The target was a nucleotidyltransferase domain-containing protein from Eisenbergiella tayi.

Target sequence: MQELLLTDEIVDRIKVEAIDLVKDIMGVNLVQVILYGSCARGDFTDDSDIDIALLINCDRMEAKKYEDGLASAATELAMKYFAIVNFVSPL

Starting nanobody, numbered sequentially along the chain: QVQLQESGGGLVQAGGSLRLSCAASGSVSGINAMGWYRQAPGKLRELVAAIMSGGATAYADSVKGRFTISRDNAKNTVYLQMNSLKAEDTAVYYCNALAIIRGRRFSYWGQGTQVTVSS

A model of the two together, with the target as the first chain:
Amino acid sequence: MQELLLTDEIVDRIKVEAIDLVKDIMGVNLVQVILYGSCARGDFTDDSDIDIALLINCDRMEAKKYEDGLASAATELAMKYFAIVNFVSPL
Amino acid sequence: QVQLQESGGGLVQAGGSLRLSCAASGSVSGINAMGWYRQAPGKLRELVAAIMSGGATAYADSVKGRFTISRDNAKNTVYLQMNSLKAEDTAVYYCNALAIIRGRRFSYWGQGTQVTVSS
């Protein structure tokens, strides 16, 4: 048994790996990846989610095709870092 | 507390199949995710497959299309169906569970089960 804690170093690693995973999923339709929320401000706690906004170059119907891949990426990061990663696409 | 019991490992010829099982007991309502890692001698432990309590899954690229993770919620058991096995799949396979207990995040490991693929 091991207790897992969220640190600045872990947040930075998650951000880098999330960028790589999402690029593989979305390709040319991915414009920008933006960390936001408490992790971007630096006032996160051990139970904070990691909120990542995806700026995309496609409509909502096309974006739905990536939902399974993004869920898979979040699952991989959750298992590796025990961190809850939320991917959102602002309108 | 969560306890994990792995089973199903063994010796198999290349091209064959095995099914690993991992039964969870104890504080199972707090389990958020379960999955399988593997470690070959001289190599780092790597994620093979994972399944979240909501059903989302992930797989290592090297096993996609050959391995399938599944869960029986009634038995608190996850399975790894391994098909088209290759020599490079030889490793100790570890079950891992991530649990939230009283707001704190814990990782639990099984003892490991050996999978050996002969050519």

All structures and outcomes below are predictions from a structural model and have not been verified by measurement.

The first variant, R102G/R105K in CDR3, ranked better than the starting nanobody and became the parent. Position 102 had no stable contact as either residue. Lys105 preserved the arginine's hydrogen bonds to the backbone of target Leu4, Asp46 and Phe82 and still lay against Phe82, but gave up Asp47. Framework Tyr37 gained packing against target Met79. Lysine could evidently serve this cluster of backbone groups, although neither swap could be credited alone.

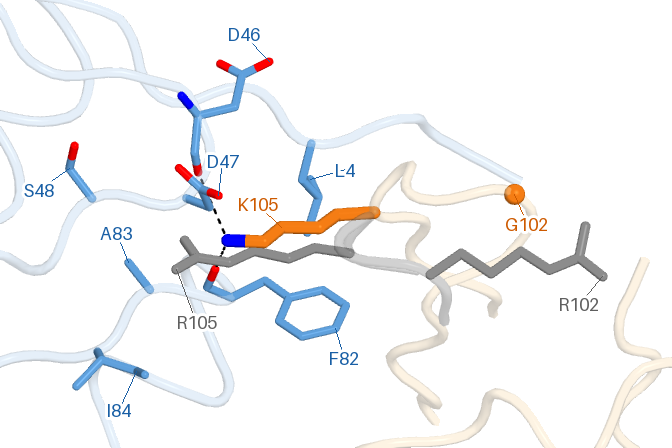
R105K/R102G near target Leu4, Asp46, Asp47 and Phe82, with old side chains in gray, new ones in orange and target residues in blue. Only one of the repeated predictions is pictured each time, with dashes for its possible hydrogen bonds; the text goes by what most predictions agree on, which may be fewer bonds.

Computed binding went down with M52N/I100V/K105R. In CDR2, Asn52 added a hydrogen bond to target Thr75, which the methionine had only rested against. Val100 met target Ile84 where the isoleucine had met Phe82, and Arg105 retained the lysine's hydrogen bonds. Binder Asn32 also left Phe82, while Tyr37 traded its packing against target Met79 for a hydrogen bond to that residue's backbone. The added hydrogen bonds may not have repaid the rearranged packing.

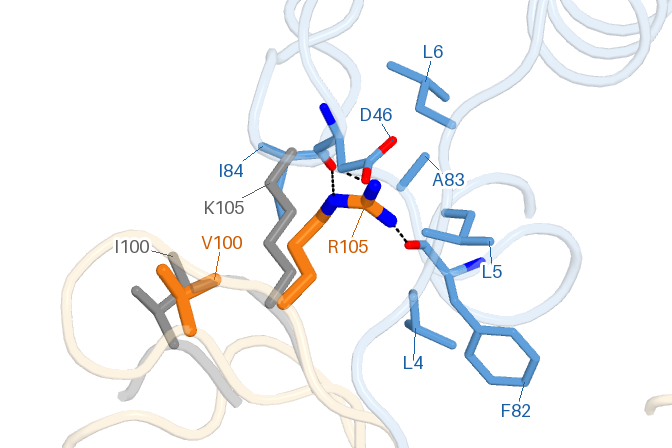
K105R/I100V near target Leu4, Asp46, Phe82 and Ile84, with the parent superimposed on the variant's pose.

G35S/L98S was strongly disfavored by the calculation, which could not place the variant reliably on the target. In the parent, CDR3 Leu98 covered target Met79 and Phe82, and CDR1 Gly35 just grazed Met79. A small, polar serine at 98 would leave these hydrophobic side chains poorly covered, and any side chain at 35 might crowd Met79.

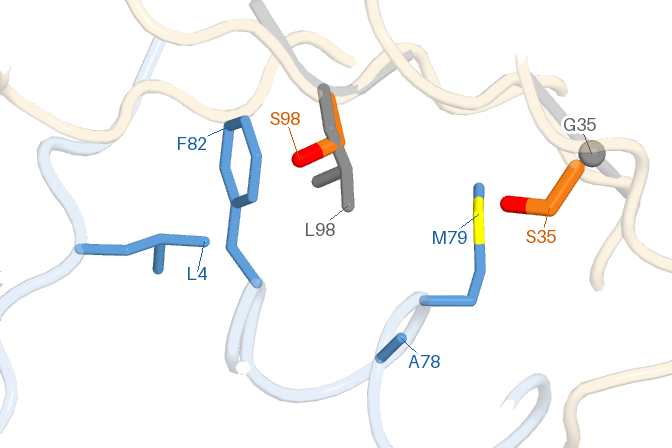
L98S/G35S superimposed on the parent's pose, near target Met79 and Phe82.

K105H/F106M ranked far worse, and its binding mode was uncertain. Binder Lys105 had hydrogen-bonded to the backbone of target Asp46 and Phe82, while Phe106 lay against Met1 and Glu3 at the target's N-terminus. Histidine is shorter, stiffer and mostly uncharged, so it plausibly could not reach the groups that both lysine and arginine had engaged. The methionine's share of the loss was unresolved.

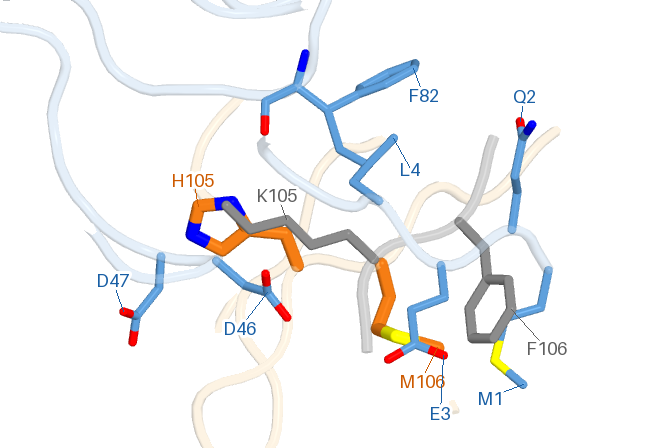
K105H/F106M near target Met1, Glu3, Leu4, Asp46 and Phe82.

With L98I/S107T, computed binding fell sharply and no dependable complex emerged. Binder Ser107 had paired backbone to backbone with target Gln2 and rested against Leu4. Both swaps introduced a branch close to the main chain, which could have disturbed that pairing or the fit of residue 98 over target Met79 and Phe82. Preserving size and hydrophobicity at 98 did not protect this variant.

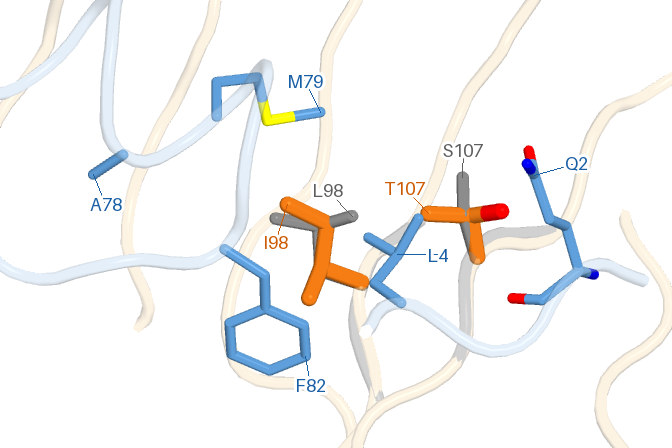
L98I/S107T superimposed on the parent's pose, near target Gln2, Leu4, Met79 and Phe82.

The pair R104S/F106Q was expected to reduce affinity greatly, and the model did not settle on a pose. Serine could not reproduce the salt bridge from binder Arg104 to target Glu3, and glutamine replaced the ring that had covered Met1 and Glu3. Weakening both links together probably loosened the hold of CDR3 on the target's N-terminus.

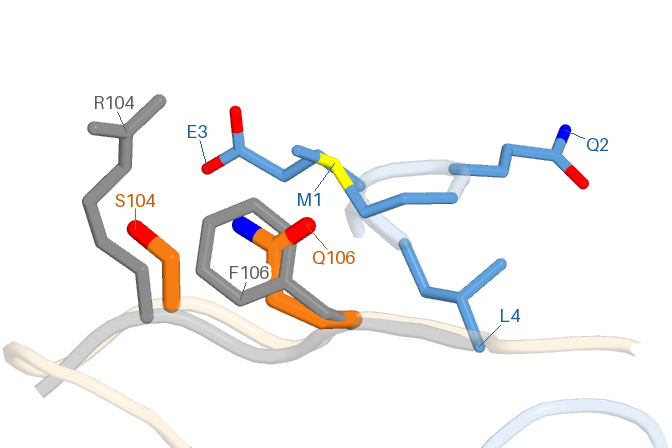
F106Q/R104S superimposed on the parent's pose, near target Met1 and Glu3.

L98F/R104K ranked worse than the parent. The larger Phe98 reached target Leu4, Ala78, Phe82, Ala83 and Ile84 but no longer met Met79. Lys104 kept the positive charge yet lost the salt bridge, merely brushing target Glu3 and Asp47. Binder Asn32 and Ile100 came away from Phe82, and Lys105 lost its hydrogen bond to target Asp46. Despite new contacts with Met79 from elsewhere on the binder, the ring may have spread out at its neighbors' expense.

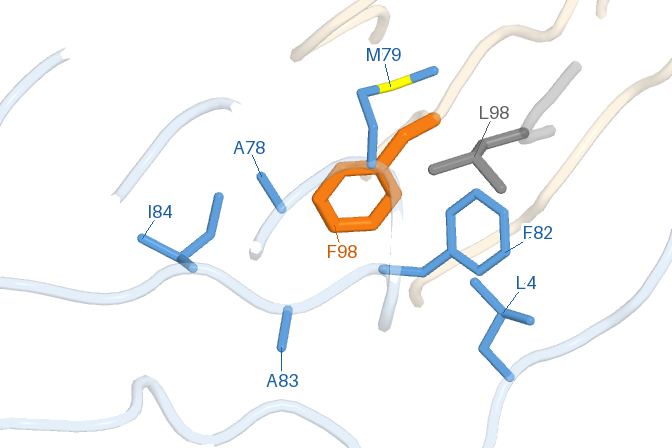
L98F near target Leu4, Ala78, Met79, Phe82, Ala83 and Ile84.

The calculation heavily disfavored A33V/N96G/R104Q. In CDR1, Val33 made fuller contact with target Met79 than the alanine had, but in CDR3, Gly96 largely gave up the asparagine's contact with it, and Leu98 lost it too. Gln104 lay against target Asp47, with no salt bridge to Glu3. The gains around Met79 seemed too small to offset the withdrawal of CDR3 and the missing charge pair.

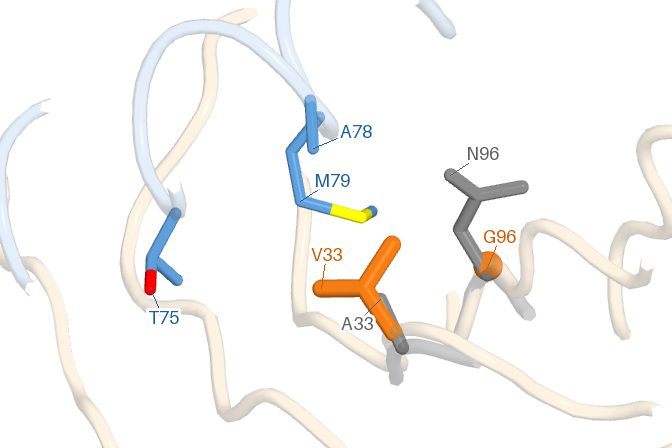
A33V/N96G near target Thr75, Ala78 and Met79, with the parent superimposed on the variant's pose.

Computed binding dropped steeply for N32D/A50L, whose position on the target was poorly defined. Binder Asn32 had touched target Phe82, and CDR2 Ala50 had sat directly against Met79. Leucine may have been too bulky for that space. Aspartate also brought a negative charge toward a nonpolar ring on an acidic target, so either swap could have been responsible.

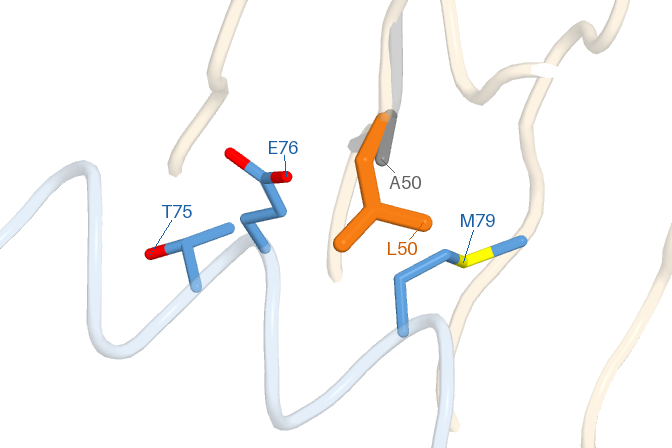
A50L superimposed on the parent's pose, near target Thr75, Glu76 and Met79.

M34I/M52A ranked far better and was carried forward as the new parent. Residue 34 in CDR1 remained marginal to target Met79, and Ala52 still met Thr75 despite its smaller size. The changes lay mostly elsewhere: binder Ala33 closed against Met79, and Tyr37 gained both a hydrogen bond to the Met79 backbone and contact with target Phe82. Binder Asn32 and Ile100 left Phe82, and Leu47 left target Glu76. Trimming residue 52 may have let the nanobody settle closer to this helix, though the contacts did not fully explain so large a gain.

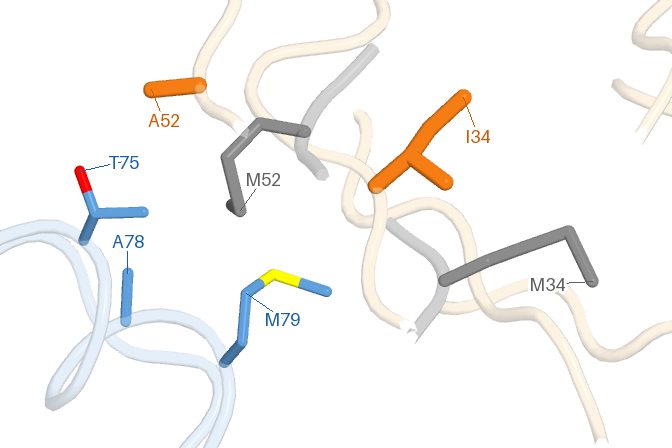
M52A/M34I near target Thr75, Ala78 and Met79.

Against this parent, A58L/L98F/Y108Q was expected to reduce affinity markedly and gave no trustworthy pose. Binder Ala58 had lain against target Glu76, Leu98 against Ala78, Met79 and Phe82, and Tyr108 against Met1. Phenylalanine at 98 had already accompanied a loss and was again a suspect, but a leucine beside the charged Glu76 or the removal of the tyrosine ring could also have contributed.

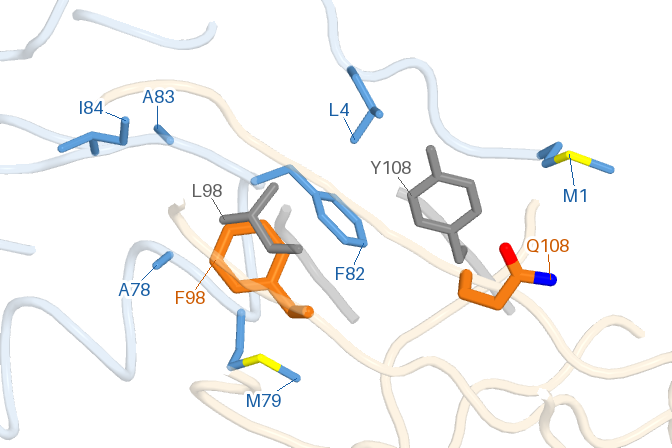
L98F/Y108Q near target Met1, Ala78, Met79 and Phe82.

Computed binding went up with N32R/A33F/Y108K, which replaced the parent. Where binder Ala33 had touched only target Met79, Phe33 spanned Thr75, Ala78, Met79 and Ile84, a largely nonpolar patch well suited to an aromatic ring. It took over the Thr75 contact from binder Ala52. Neither Arg32 nor Lys108 held a persistent contact, so the former tyrosine's contact with target Met1 was dispensable here. The ring was the most visible explanation, although the added positive charges may also have suited the acidic target.

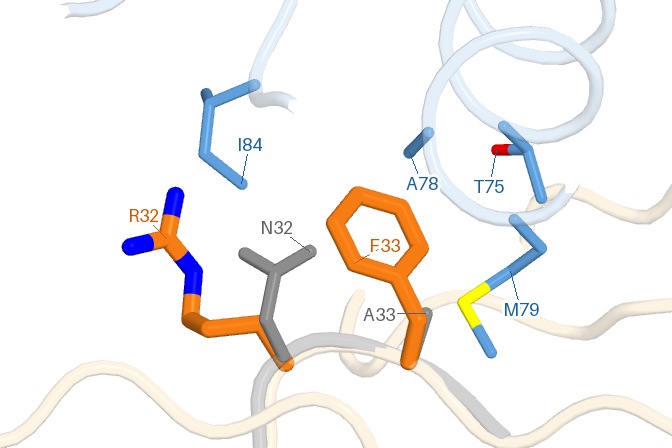
A33F/N32R near target Thr75, Ala78, Met79 and Ile84.

T57V/A58D, in CDR2, ranked far below this parent and could not be positioned with confidence. Binder Thr57 had hydrogen-bonded through its backbone to target Ser72, and Ala58 had fitted against Thr75 and Glu76. Valine could in principle keep a backbone bond, which made repulsion between the new aspartate and Glu76 the more likely cause.

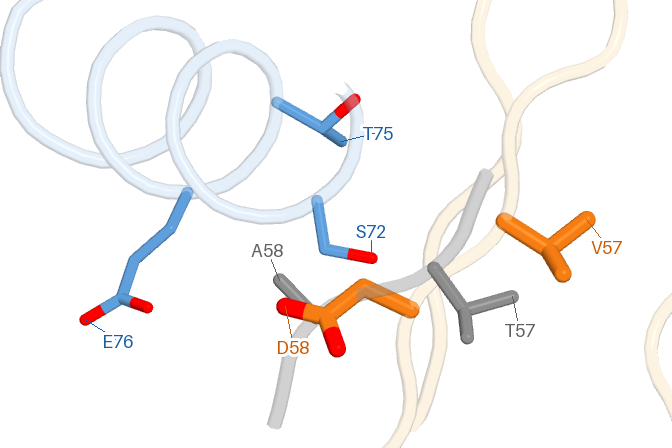
A58D/T57V near target Ser72, Thr75 and Glu76.

G35N/A50V/G103E was strongly disfavored, leaving the modelled complex in doubt. Binder Gly35 and Ala50 both bordered target Met79, and enlarging either had already coincided with a large loss, consistent with a tight space around the methionine. The third swap placed a glutamate where CDR3 Gly103 had skimmed target Asp47, possibly adding charge repulsion.

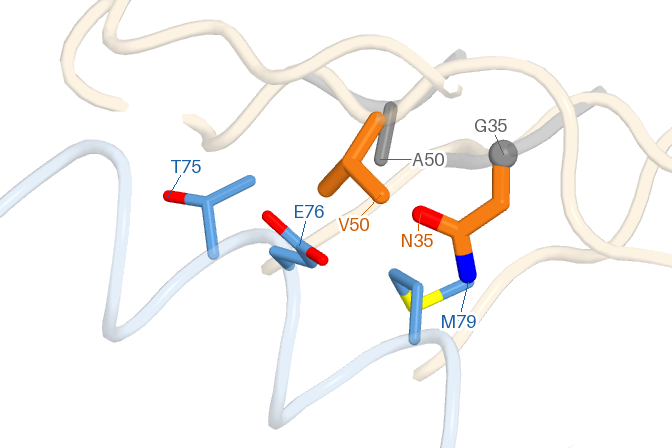
A50V/G35N superimposed on the parent's pose, near target Thr75, Glu76 and Met79.

I100V/G103S/F106V left computed binding essentially unchanged, and the parent was retained. Val100 lost the isoleucine's contact with target Ile84, while binder residues 103 and 106 stayed at the fringes of target Asp47 and Leu4, respectively. Binder Lys105 gained contact with Asp47 but lost its hydrogen bond to Leu4. These swaps appeared to fall at a tolerant edge of the interface, with Phe106 already making little contact in this parent.

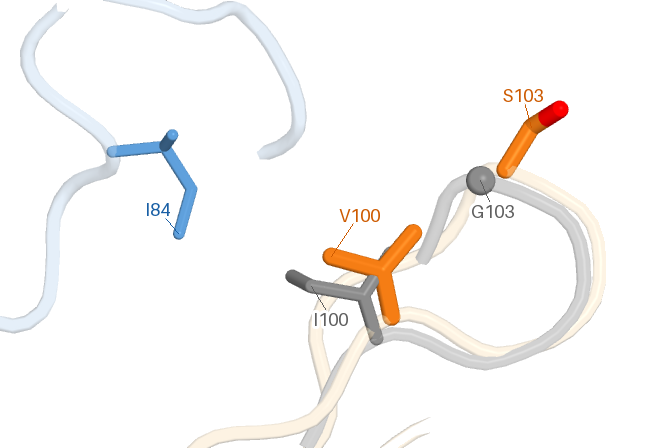
I100V/G103S near target Ile84.

A58H/I100L also ranked about level with the parent and was not adopted. His58 kept the contact with target Glu76 but not with Thr75, and Leu100 did not hold on to target Ile84. Position 58 could therefore accept a larger residue, perhaps because a polar ring suits the neighboring glutamate better than leucine or aspartate does. The Ile84 contact from position 100 again seemed to matter little.

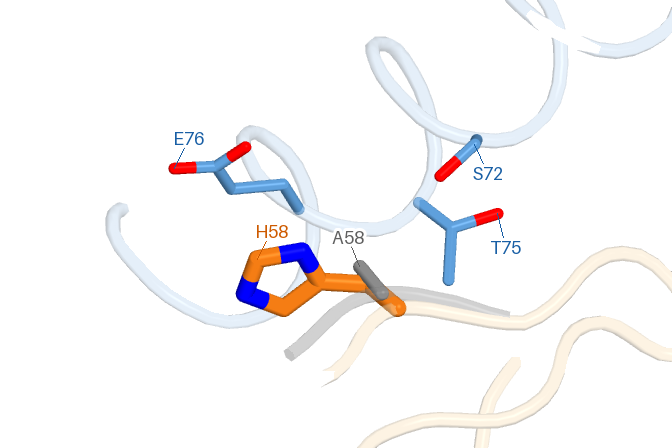
A58H near target Ser72, Thr75 and Glu76.

For L98G/R104Y, computed binding went down substantially and the nanobody adopted a different pose. Gly98 retained only a faint contact with target Phe82 where the leucine had covered both Met79 and Phe82. Tyr104 lay against target Gln2, whereas the arginine had been beside Asp47. Removing a central hydrophobic side chain together with a positive charge probably left too little to maintain the original arrangement.

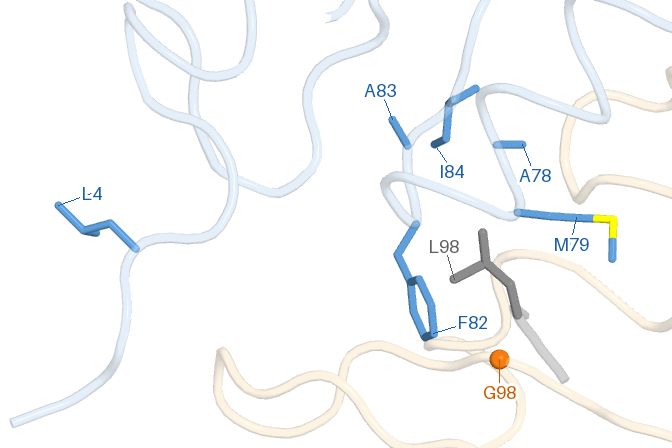
L98G near target Ala78, Met79, Phe82 and Ile84.

I34T/A52L ranked much worse, with no well-defined complex. In the parent, binder Ile34 and Ala52 only grazed target Met79 and Thr75, respectively. Leucine at 52 may have competed for the space that binder Phe33 now filled beside Thr75. Residue 34 usually points into a nanobody's core, so a polar threonine there might also have unsettled CDR1.

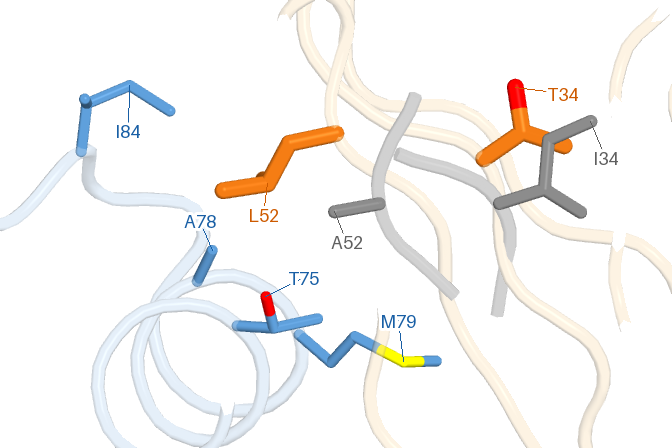
A52L/I34T near target Thr75, Ala78, Met79 and Ile84.

The best design overall combined R102G/R105K, M34I/M52A and N32R/A33F/Y108K. It ranked far better than the starting nanobody, and its interface was predicted with confidence.

Final sequence: QVQLQESGGGLVQAGGSLRLSCAASGSVSGIRFIGWYRQAPGKLRELVAAIASGGATAYADSVKGRFTISRDNAKNTVYLQMNSLKAEDTAVYYCNALAIIGGRKFSKWGQGTQVTVSS

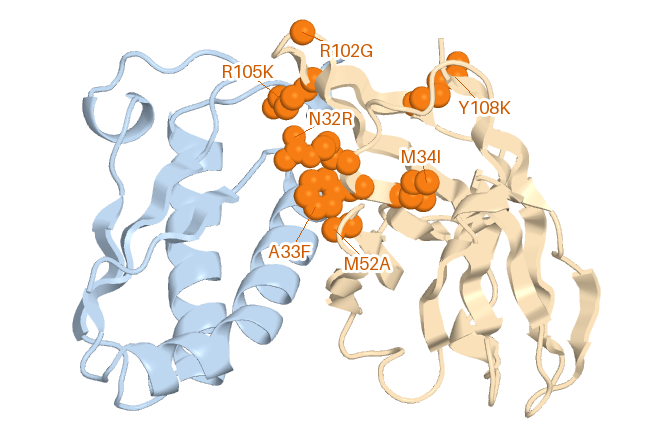
The whole final complex, with the target in pale blue, the binder in pale orange and side chains that differ from the start as orange spheres.

Taken together, the predictions favored a close hydrophobic fit around target Met79 and Phe82. Binder Leu98, Asn96 and Tyr37 met both residues, with Tyr37 also hydrogen-bonding to the Met79 backbone. Framework Leu47 flanked Met79, and an aromatic ring at binder position 33 extended the cover to target Thr75, Ala78 and Ile84. Small residues were preferred nearby: glycine at 35 and alanine at 50 and 52.

Beside this patch, the calculation favored a long, positively charged residue at binder position 105, with lysine bonding to the backbone of target Leu4, Asp46 and Phe82. Binder Arg104 lay by target Asp47, Ser107 and Trp109 hydrogen-bonded to target Glu3, and the Thr57 backbone engaged target Ser72. Binder position 58 accepted alanine or histidine, and positions 100, 103 and 106 tolerated modest changes in the final design.

Because swaps were always combined, no single effect was isolated. The patterns nevertheless argued against replacing binder Leu98 or Arg104, enlarging residues 35, 50 or 52, putting histidine at 105, or placing acidic side chains near target Asp47 and Glu76.